# A minibinder against a Bacteroidota flavodoxin domain-containing protein

The starting design was a helical minibinder of 70 residues, set against a flavodoxin domain-containing protein from Bacteroidota. All structures and binding effects described here were computed, not measured.

Target sequence: MKAAIFYTGKFGSTKKYAYWINERTNFPVFDLKKERPDPSDYDLLILGSSIISMRPTIKKWLKAHWPAIKNKPVLLFTVSGTEPGHPDLQKWVLNSLSAEILDRVHYVPLRGRLRLEELPWWLRSMMKFAARVEKDPDVKKRMSEGFDYMDKTGVEPILDWIDDTIEKEHLEVGEPQLAW

Starting design: QTIIELLFEIIQVAEERGDQEILELAFEFIADLDEVKRDGGGEGEAEIFDEEEREDAKEFLEDFLERLQQ

Here is the predicted structure of the unmutated complex.
């Protein structure tokens, strides 16, 4: 079984989570902004995305490559300032991705970090545009001031899913399973 | 559609709505673009942005314009 981690994001948080998973798995990590890996080469895919303006940054890549990976185990984690239990988070992802994609991926929402001074100048300007039309005052404040909700333990559900998926793959390919 | 063309559409919508804050943000962005061009000694969006940055910025502005028109 070949597995890999594919990520895109502008805030650094998605990259950090991707490498925290790499530390525990040794799966190769691909920055989709700088590399053009072939996702069809892998049997298990971990996708990492930021959410900017209610949209996952991986949307274009995922839609383009979905036919090649739709029948494989795929986990999508998103990184945002929004609480994982917030009722609108799943709606935002559903509105951006099709119901087919969201129903087939294992979705894990994570919280990230935004340091405005670390952004490219054009992206800081975009955050100002987004903040202007934001109606939720907590979200508006986070966009305007930044935040840090990074949590390394957030990868544990991802690691659990990886272990469970690898175990299931062994059963599905007829490998002997020792009684425990 | 170029980043500049998208910014002018945003300006037009903001003027129609009377949203001075969006107008100021759009003009500031245009001024920043002009400043970067002068520092780089070139013209056009290709000299300000690499291909991926340009697509990201366009996509963001397209989404913003769509939201602004709702």
């Amino acid at each position: 079984m070949k597995a890999a981690i594919f990520y895109t994001g502008k805030f650094g948080s998605t990259k950090k989570y991707a490498y925290w998973i790499n530390e525990r798995t040794n799966f190769p990590v691909f920055d989709l902004k700088k590399e053009r890996p072939d996702p069809s080469d892998y049997d298990l895919l971990i996708l990492g995305s930021s959410i900017i303006s209610m949209r996952p940054t991986i949307k274009k890549w995922l839609k383009a490559h979905w036919p090649a990976i739709k029948n494989k185990p795929v986990l999508l984690f998103t990184v945002s300032g929004t609480e994982p239990g917030h009722p609108d988070l799943q709606k935002w992802v559903l509105n951006s991705l099709s119901a087919e994609i969201l129903d087939r991926v294992h979705y894990v929402p994570l919280r990230g970090r935004l340091r405005l001074e670390e952004l490219p100048w054009w992206l800081r300007s975009m955050m100002k545009f987004a903040a202007r039309v934001e109606k939720d005052p907590d979200v508006k404040k986070r966009m305007s001031e930044g935040f840090d909700y990074m949590d390394k333990t957030g990868v544990e559900p991802i690691l659990d899913w990886i272990d469970d998926t690898i175990e299931k793959e062994h059963l599905e390919v007829g490998e002997p399973q020792l009684a425990w | 559609q170029t980043i500049i063309e998208l910014l002018f559409e945003i300006i037009q919508v903001a003027e129609e709505r009377g949203d001075q804050e969006i107008l100021e943000l759009a003009f500031e962005f245009i001024a920043d673009l002009d400043e970067v061009k002068r520092d780089g000694g070139g013209e056009g969006e290709a000299e300000i942005f690499d291909e991926e940055e340009r697509e990201d910025a366009k996509e963001f502005l397209e989404d913003f314009l769509e939201r602004l028109q709702q």

The binder's second and third helices lay against a target helix presenting Trp121, Trp122, Met126, Phe129 and Val133. Binder Phe29, Phe60 and Phe64 covered much of this hydrophobic strip. Around it, binder acids formed salt bridges with target Lys10, Arg55, Lys60 and Arg132. Each variant was compared with its parent, the best design up to that point.

## The hydrophobic strip and its charged rim

Mutating alanine 57 to leucine together with phenylalanine 64 to tyrosine left predicted affinity about the same. Leu57 kept alanine's contact with target Trp122 and also reached Met126. Tyr64 still lay against target Phe129 and Val133, adding a hydrogen bond to the Phe129 backbone. These extra contacts brought no net benefit, and the parent stayed.

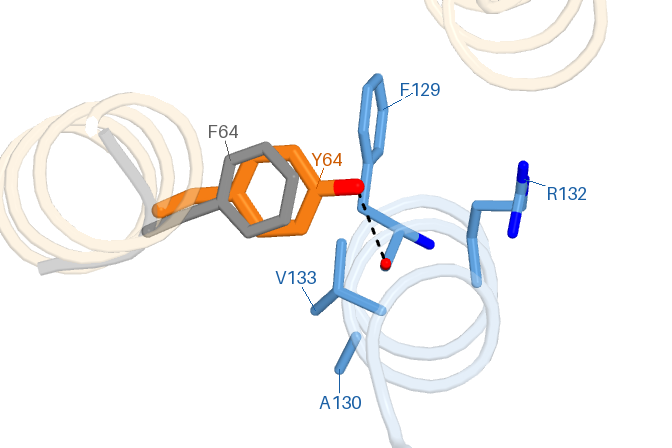
Phenylalanine 64 to tyrosine near target Phe129 and Val133, with the old side chain gray, the new one orange and target residues blue. Each close-up shows one of several predicted models, with close polar atoms joined by dashes; the text follows the consensus of the predictions, so the two can differ.

Changing glutamate 52 to isoleucine was predicted to be harmless but no help. Glu52 had rested against target Lys33, whereas isoleucine only grazed Lys33 and Lys34, and binder Glu66 gained a salt bridge with target Arg55. The original contact seemed to contribute little.

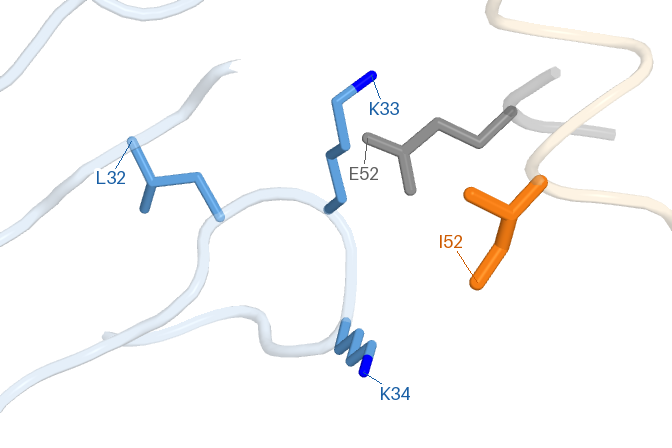
Glutamate 52 to isoleucine, with target Lys33 and Lys34.

Combining aspartate 19 to threonine with aspartate 32 to tyrosine produced a large predicted loss. Asp19 had formed a salt bridge with target Arg132, and Asp32 had lain against target Trp121. The variant could not be placed reliably, so its contacts were unknown. Losing the charge pair or crowding the tryptophan might have been responsible, but neither mutation was tried alone.

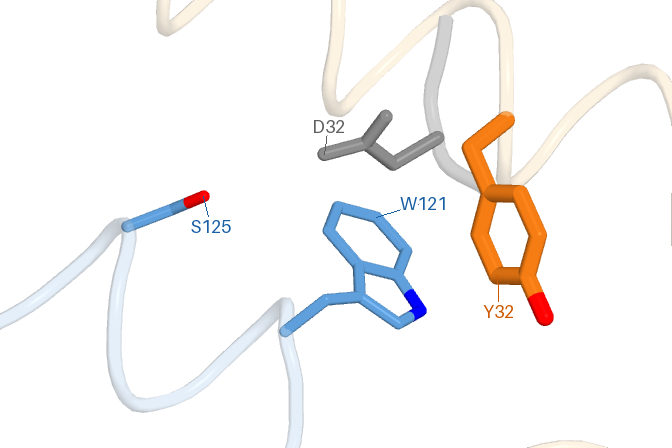
Aspartate 32 to tyrosine, with target Trp121 and Ser125.

With aspartate 56 to glutamate and phenylalanine 64 to glycine, the prediction hardly moved. Glu56 preserved the salt bridge with target Lys10 but gave up contact with Trp122. Gly64 left target Phe129 and only brushed Val133, while binder Leu61 gained contact with Phe129. The ring at position 64 appeared dispensable, perhaps because a neighbor could cover for it.

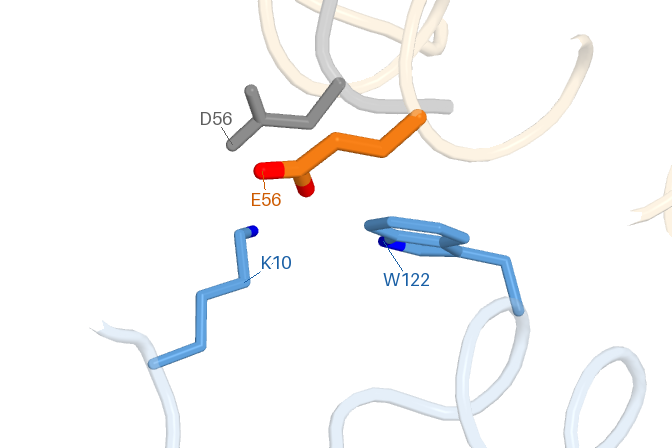
Aspartate 56 to glutamate, with target Lys10 and Trp122.

## The third helix, from target Lys10 to Val133

Predicted affinity increased with glutamate 59 to asparagine, and this variant became the parent. Glu59 had formed a salt bridge with target Arg55; asparagine stayed against the arginine without that charge pairing. The contacts alone did not explain the gain. Binder Asp63 had also paired with Arg55 at the start, so a second acid may have been redundant.

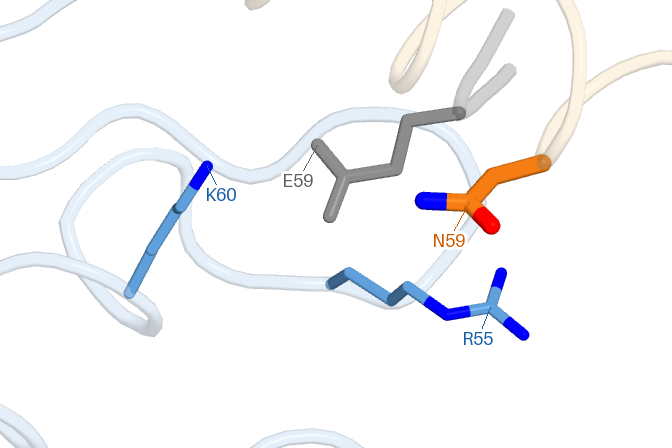
Glutamate 59 to asparagine, with target Arg55 and Lys60.

Phenylalanine 64 to valine brought a predicted gain and was carried forward. Valine retained the ring's contacts with target Phe129 and Val133. Elsewhere, binder Ile22 now reached Phe129, and binder Leu68 reached Val133. A compact hydrophobic side chain plausibly let its neighbors close in while still supplying contact that glycine could not.

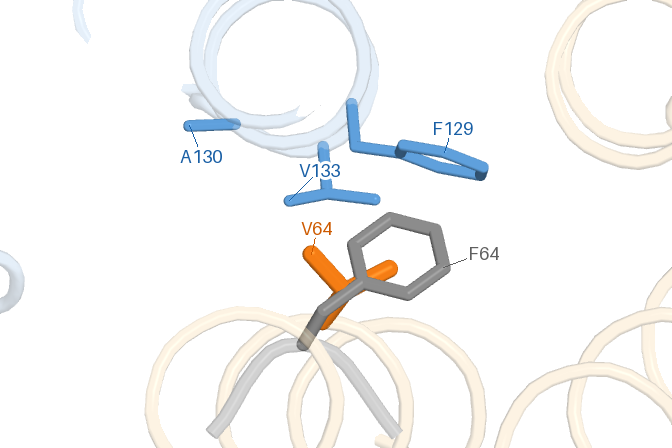
Phenylalanine 64 to valine, with target Phe129, Ala130 and Val133.

Taking valine 64 to histidine came out far behind in the prediction. Valine's fit against target Phe129 and Val133 gave way to a complex that could not be modelled with confidence. Size alone was an unlikely cause, since phenylalanine and tyrosine had both fitted here. Histidine's more polar ring may have been costly to bury against this hydrophobic patch.

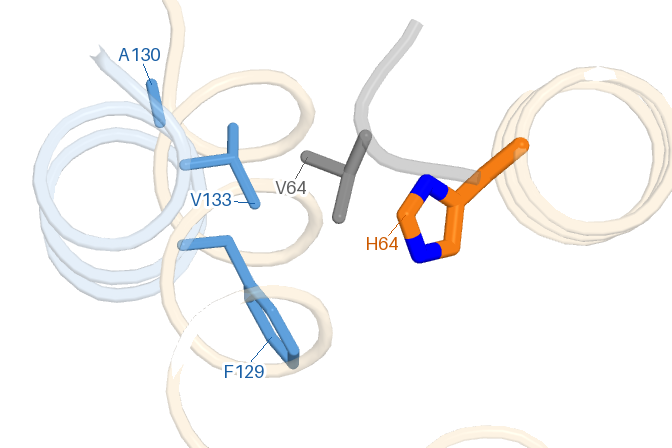
Valine 64 to histidine, laid onto the parent's pose, with target Phe129, Ala130 and Val133.

Glutamate 53 to aspartate, paired with aspartate 56 to isoleucine, came out ahead in the prediction, and both mutations entered the parent. Asp53 stayed against target Trp122 and took over the Lys10 salt bridge formerly made by Asp56. Ile56 nestled among target Lys10, Ile52 and Trp122, while binder Phe60 gained contact with target Ala130. The pair apparently preserved the charge pairing while extending the hydrophobic surface, though neither mutation could be credited separately.

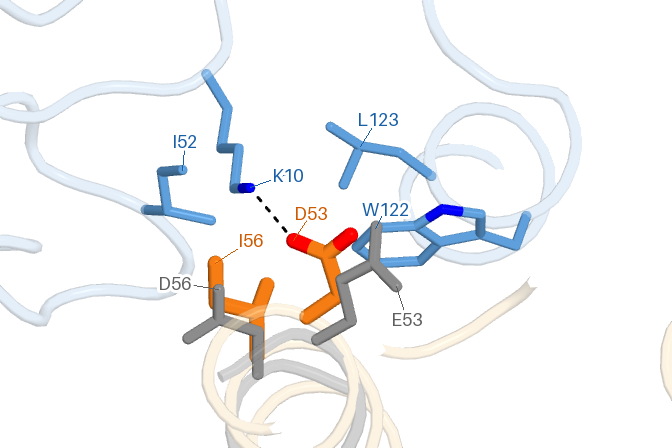
Aspartate 56 to isoleucine and glutamate 53 to aspartate, with target Lys10, Ile52 and Trp122.

## The first helix and target Phe129

Isoleucine 10 to glutamine was predicted to be very harmful, and no dependable binding arrangement emerged. Ile10 had made only glancing contact with target Phe129, too little to explain so large an effect. It may instead have helped hold the binder's helices together, a role that polar glutamine would fill poorly.

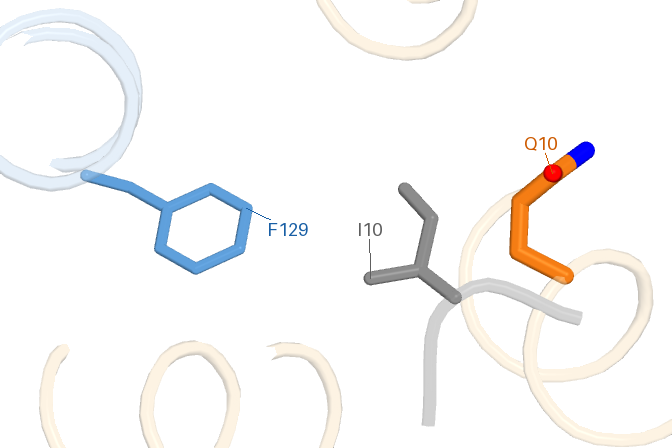
Isoleucine 10 to glutamine, with target Phe129.

Predicted affinity decreased when leucine 7 to tyrosine was combined with leucine 33 to methionine. Leu7 had only skimmed target Phe129, whereas tyrosine pressed against both Met126 and Phe129. However, binder Leu61 lost its contact with Phe129, and Met33 scarcely reached target Trp121, which leucine had lain against. The bulky tyrosine may have displaced existing packing, but the two effects could not be separated.

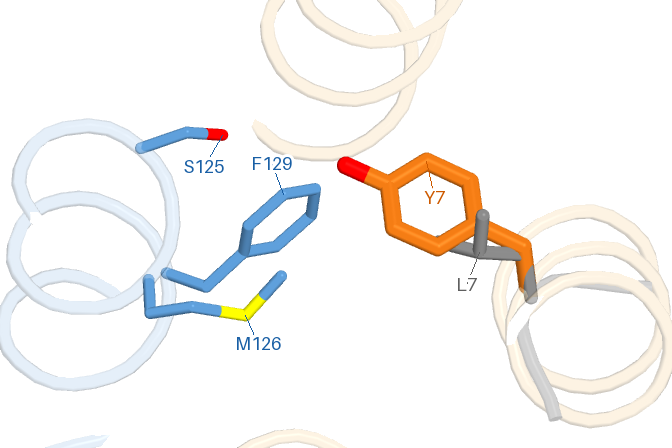
Leucine 7 to tyrosine, with target Ser125, Met126 and Phe129.

## The second helix and the polar edges

Phenylalanine 29 to leucine made no appreciable difference to predicted affinity, so the parent was retained. The ring had spanned target Trp121, Trp122, Ser125 and Met126. Leucine kept Trp121 and picked up Phe129, while binder Ile48 also came to touch Trp121. The rearranged contacts may have made up for those lost.

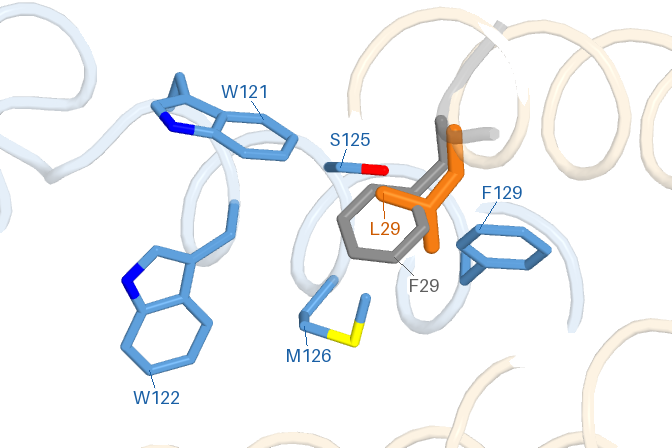
Phenylalanine 29 to leucine, with target Trp121, Trp122, Ser125, Met126 and Phe129.

Shortening glutamate 52 to aspartate was neutral in the prediction. In this parent, Glu52 formed a hydrogen bond with target Thr8; aspartate formed a salt bridge with target Lys60 instead. Together with the earlier isoleucine result, this suggested an edge position that depended on no particular partner.

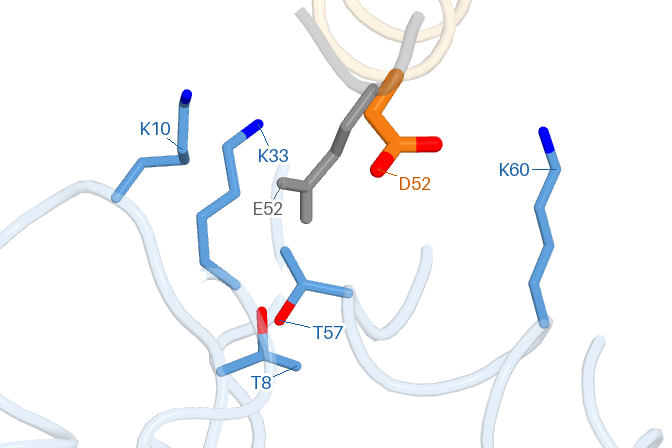
Glutamate 52 to aspartate, with target Thr8, Lys33 and Lys60.

Phenylalanine 29 to histidine came out level with the parent in the prediction. Histidine kept the contacts with target Trp121, Trp122 and Ser125, lost Met126, and formed a hydrogen bond with Ser125. Binder Leu7 also gained contact with target Phe129. The serine offered the polar ring a partner, which may explain why histidine was tolerated here but not at position 64.

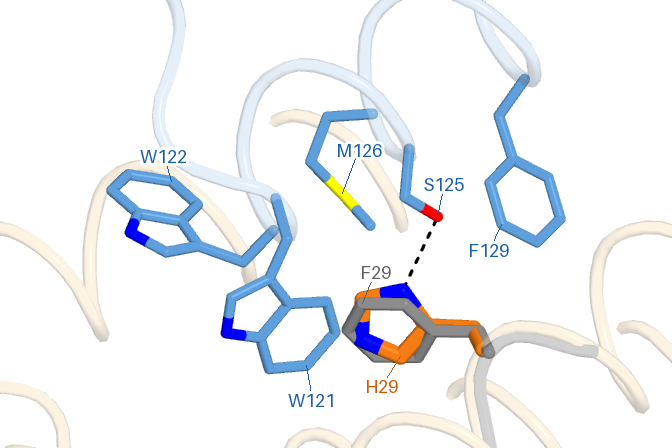
Phenylalanine 29 to histidine, with target Trp121, Trp122, Ser125 and Met126.

Neither a predicted gain nor a loss followed from glutamate 21 to glutamine. The side chain remained against target Arg132, with a hydrogen bond replacing the salt bridge. A neutral amide seemed sufficient, possibly because binder Asp19 still supplied a nearby negative charge.

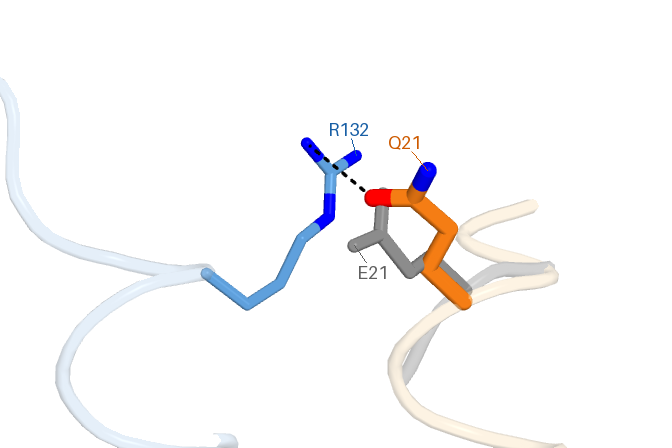
Glutamate 21 to glutamine, with target Arg132.

Leucine 33 to valine was predicted to be harmless, without improving on the parent. The shorter side chain still met target Trp121, so leucine's extra length appeared unnecessary.

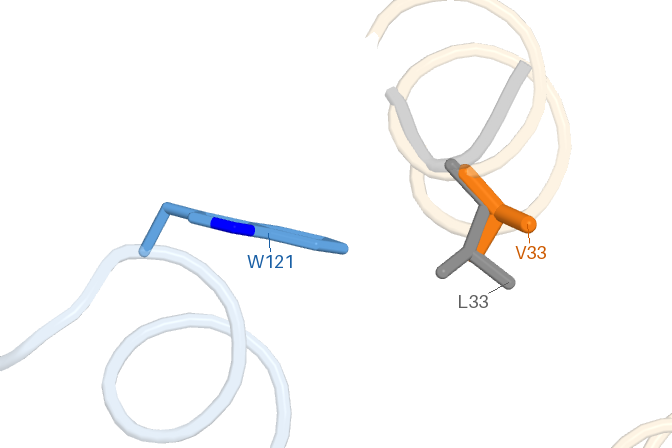
Leucine 33 to valine, with target Trp121.

Leucine 33 to arginine left predicted affinity essentially unchanged. Arginine also lay against target Trp121, as its long hydrocarbon stem and flat charged group both can. Binder Leu7 gained contact with target Phe129, and binder Ala57 with target Met126, to no net advantage. Position 33 was probably exposed enough to accommodate a charge.

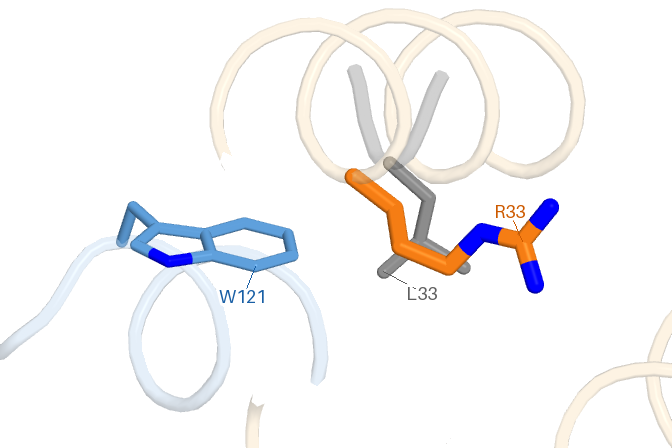
Leucine 33 to arginine, with target Trp121.

## The complete interface

The best design carried glutamate 53 to aspartate, aspartate 56 to isoleucine, glutamate 59 to asparagine and phenylalanine 64 to valine, all in the third helix. It came out far ahead of the starting design in the prediction, with a confidently modelled interface.

Final design: QTIIELLFEIIQVAEERGDQEILELAFEFIADLDEVKRDGGGEGEAEIFDEEDREIAKNFLEDVLERLQQ

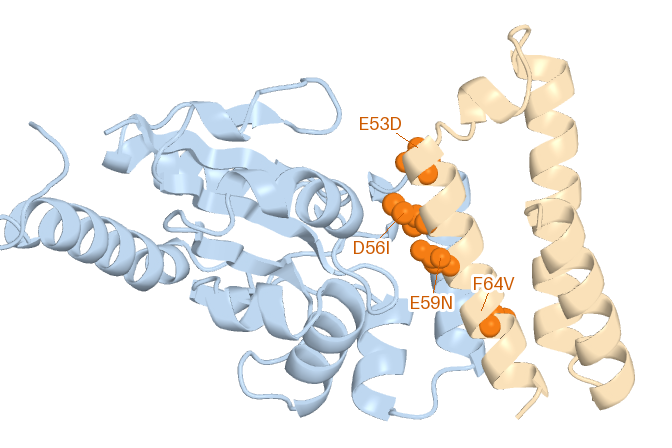
The whole final complex, with the target pale blue, the binder pale orange and side chains that differ from the start as orange spheres.

The predictions favored hydrophobic coverage of the target strip from Trp121 to Val133. Binder Phe29 lay at the tryptophan end, though leucine or histidine served about equally well. Ile22, Leu25 and Leu61 met target Phe129, and Phe60 reached from target Ile52 to Ala130, although these binder positions were never varied. Compact, nonpolar valine was preferred at position 64.

At the rim, the predictions favored Asp53 paired with target Lys10 alongside hydrophobic Ile56, and neutral Asn59 beside target Arg55, with Asp63 providing the salt bridge. Binder positions 21, 33 and 52 each accepted single substitutions. The choices to avoid were histidine at 64, glutamine in place of Ile10, and the combinations of Thr19 with Tyr32 and Tyr7 with Met33. Overall, the predictions rewarded close hydrophobic fit and well-placed charges, while an added contact alone was often not enough.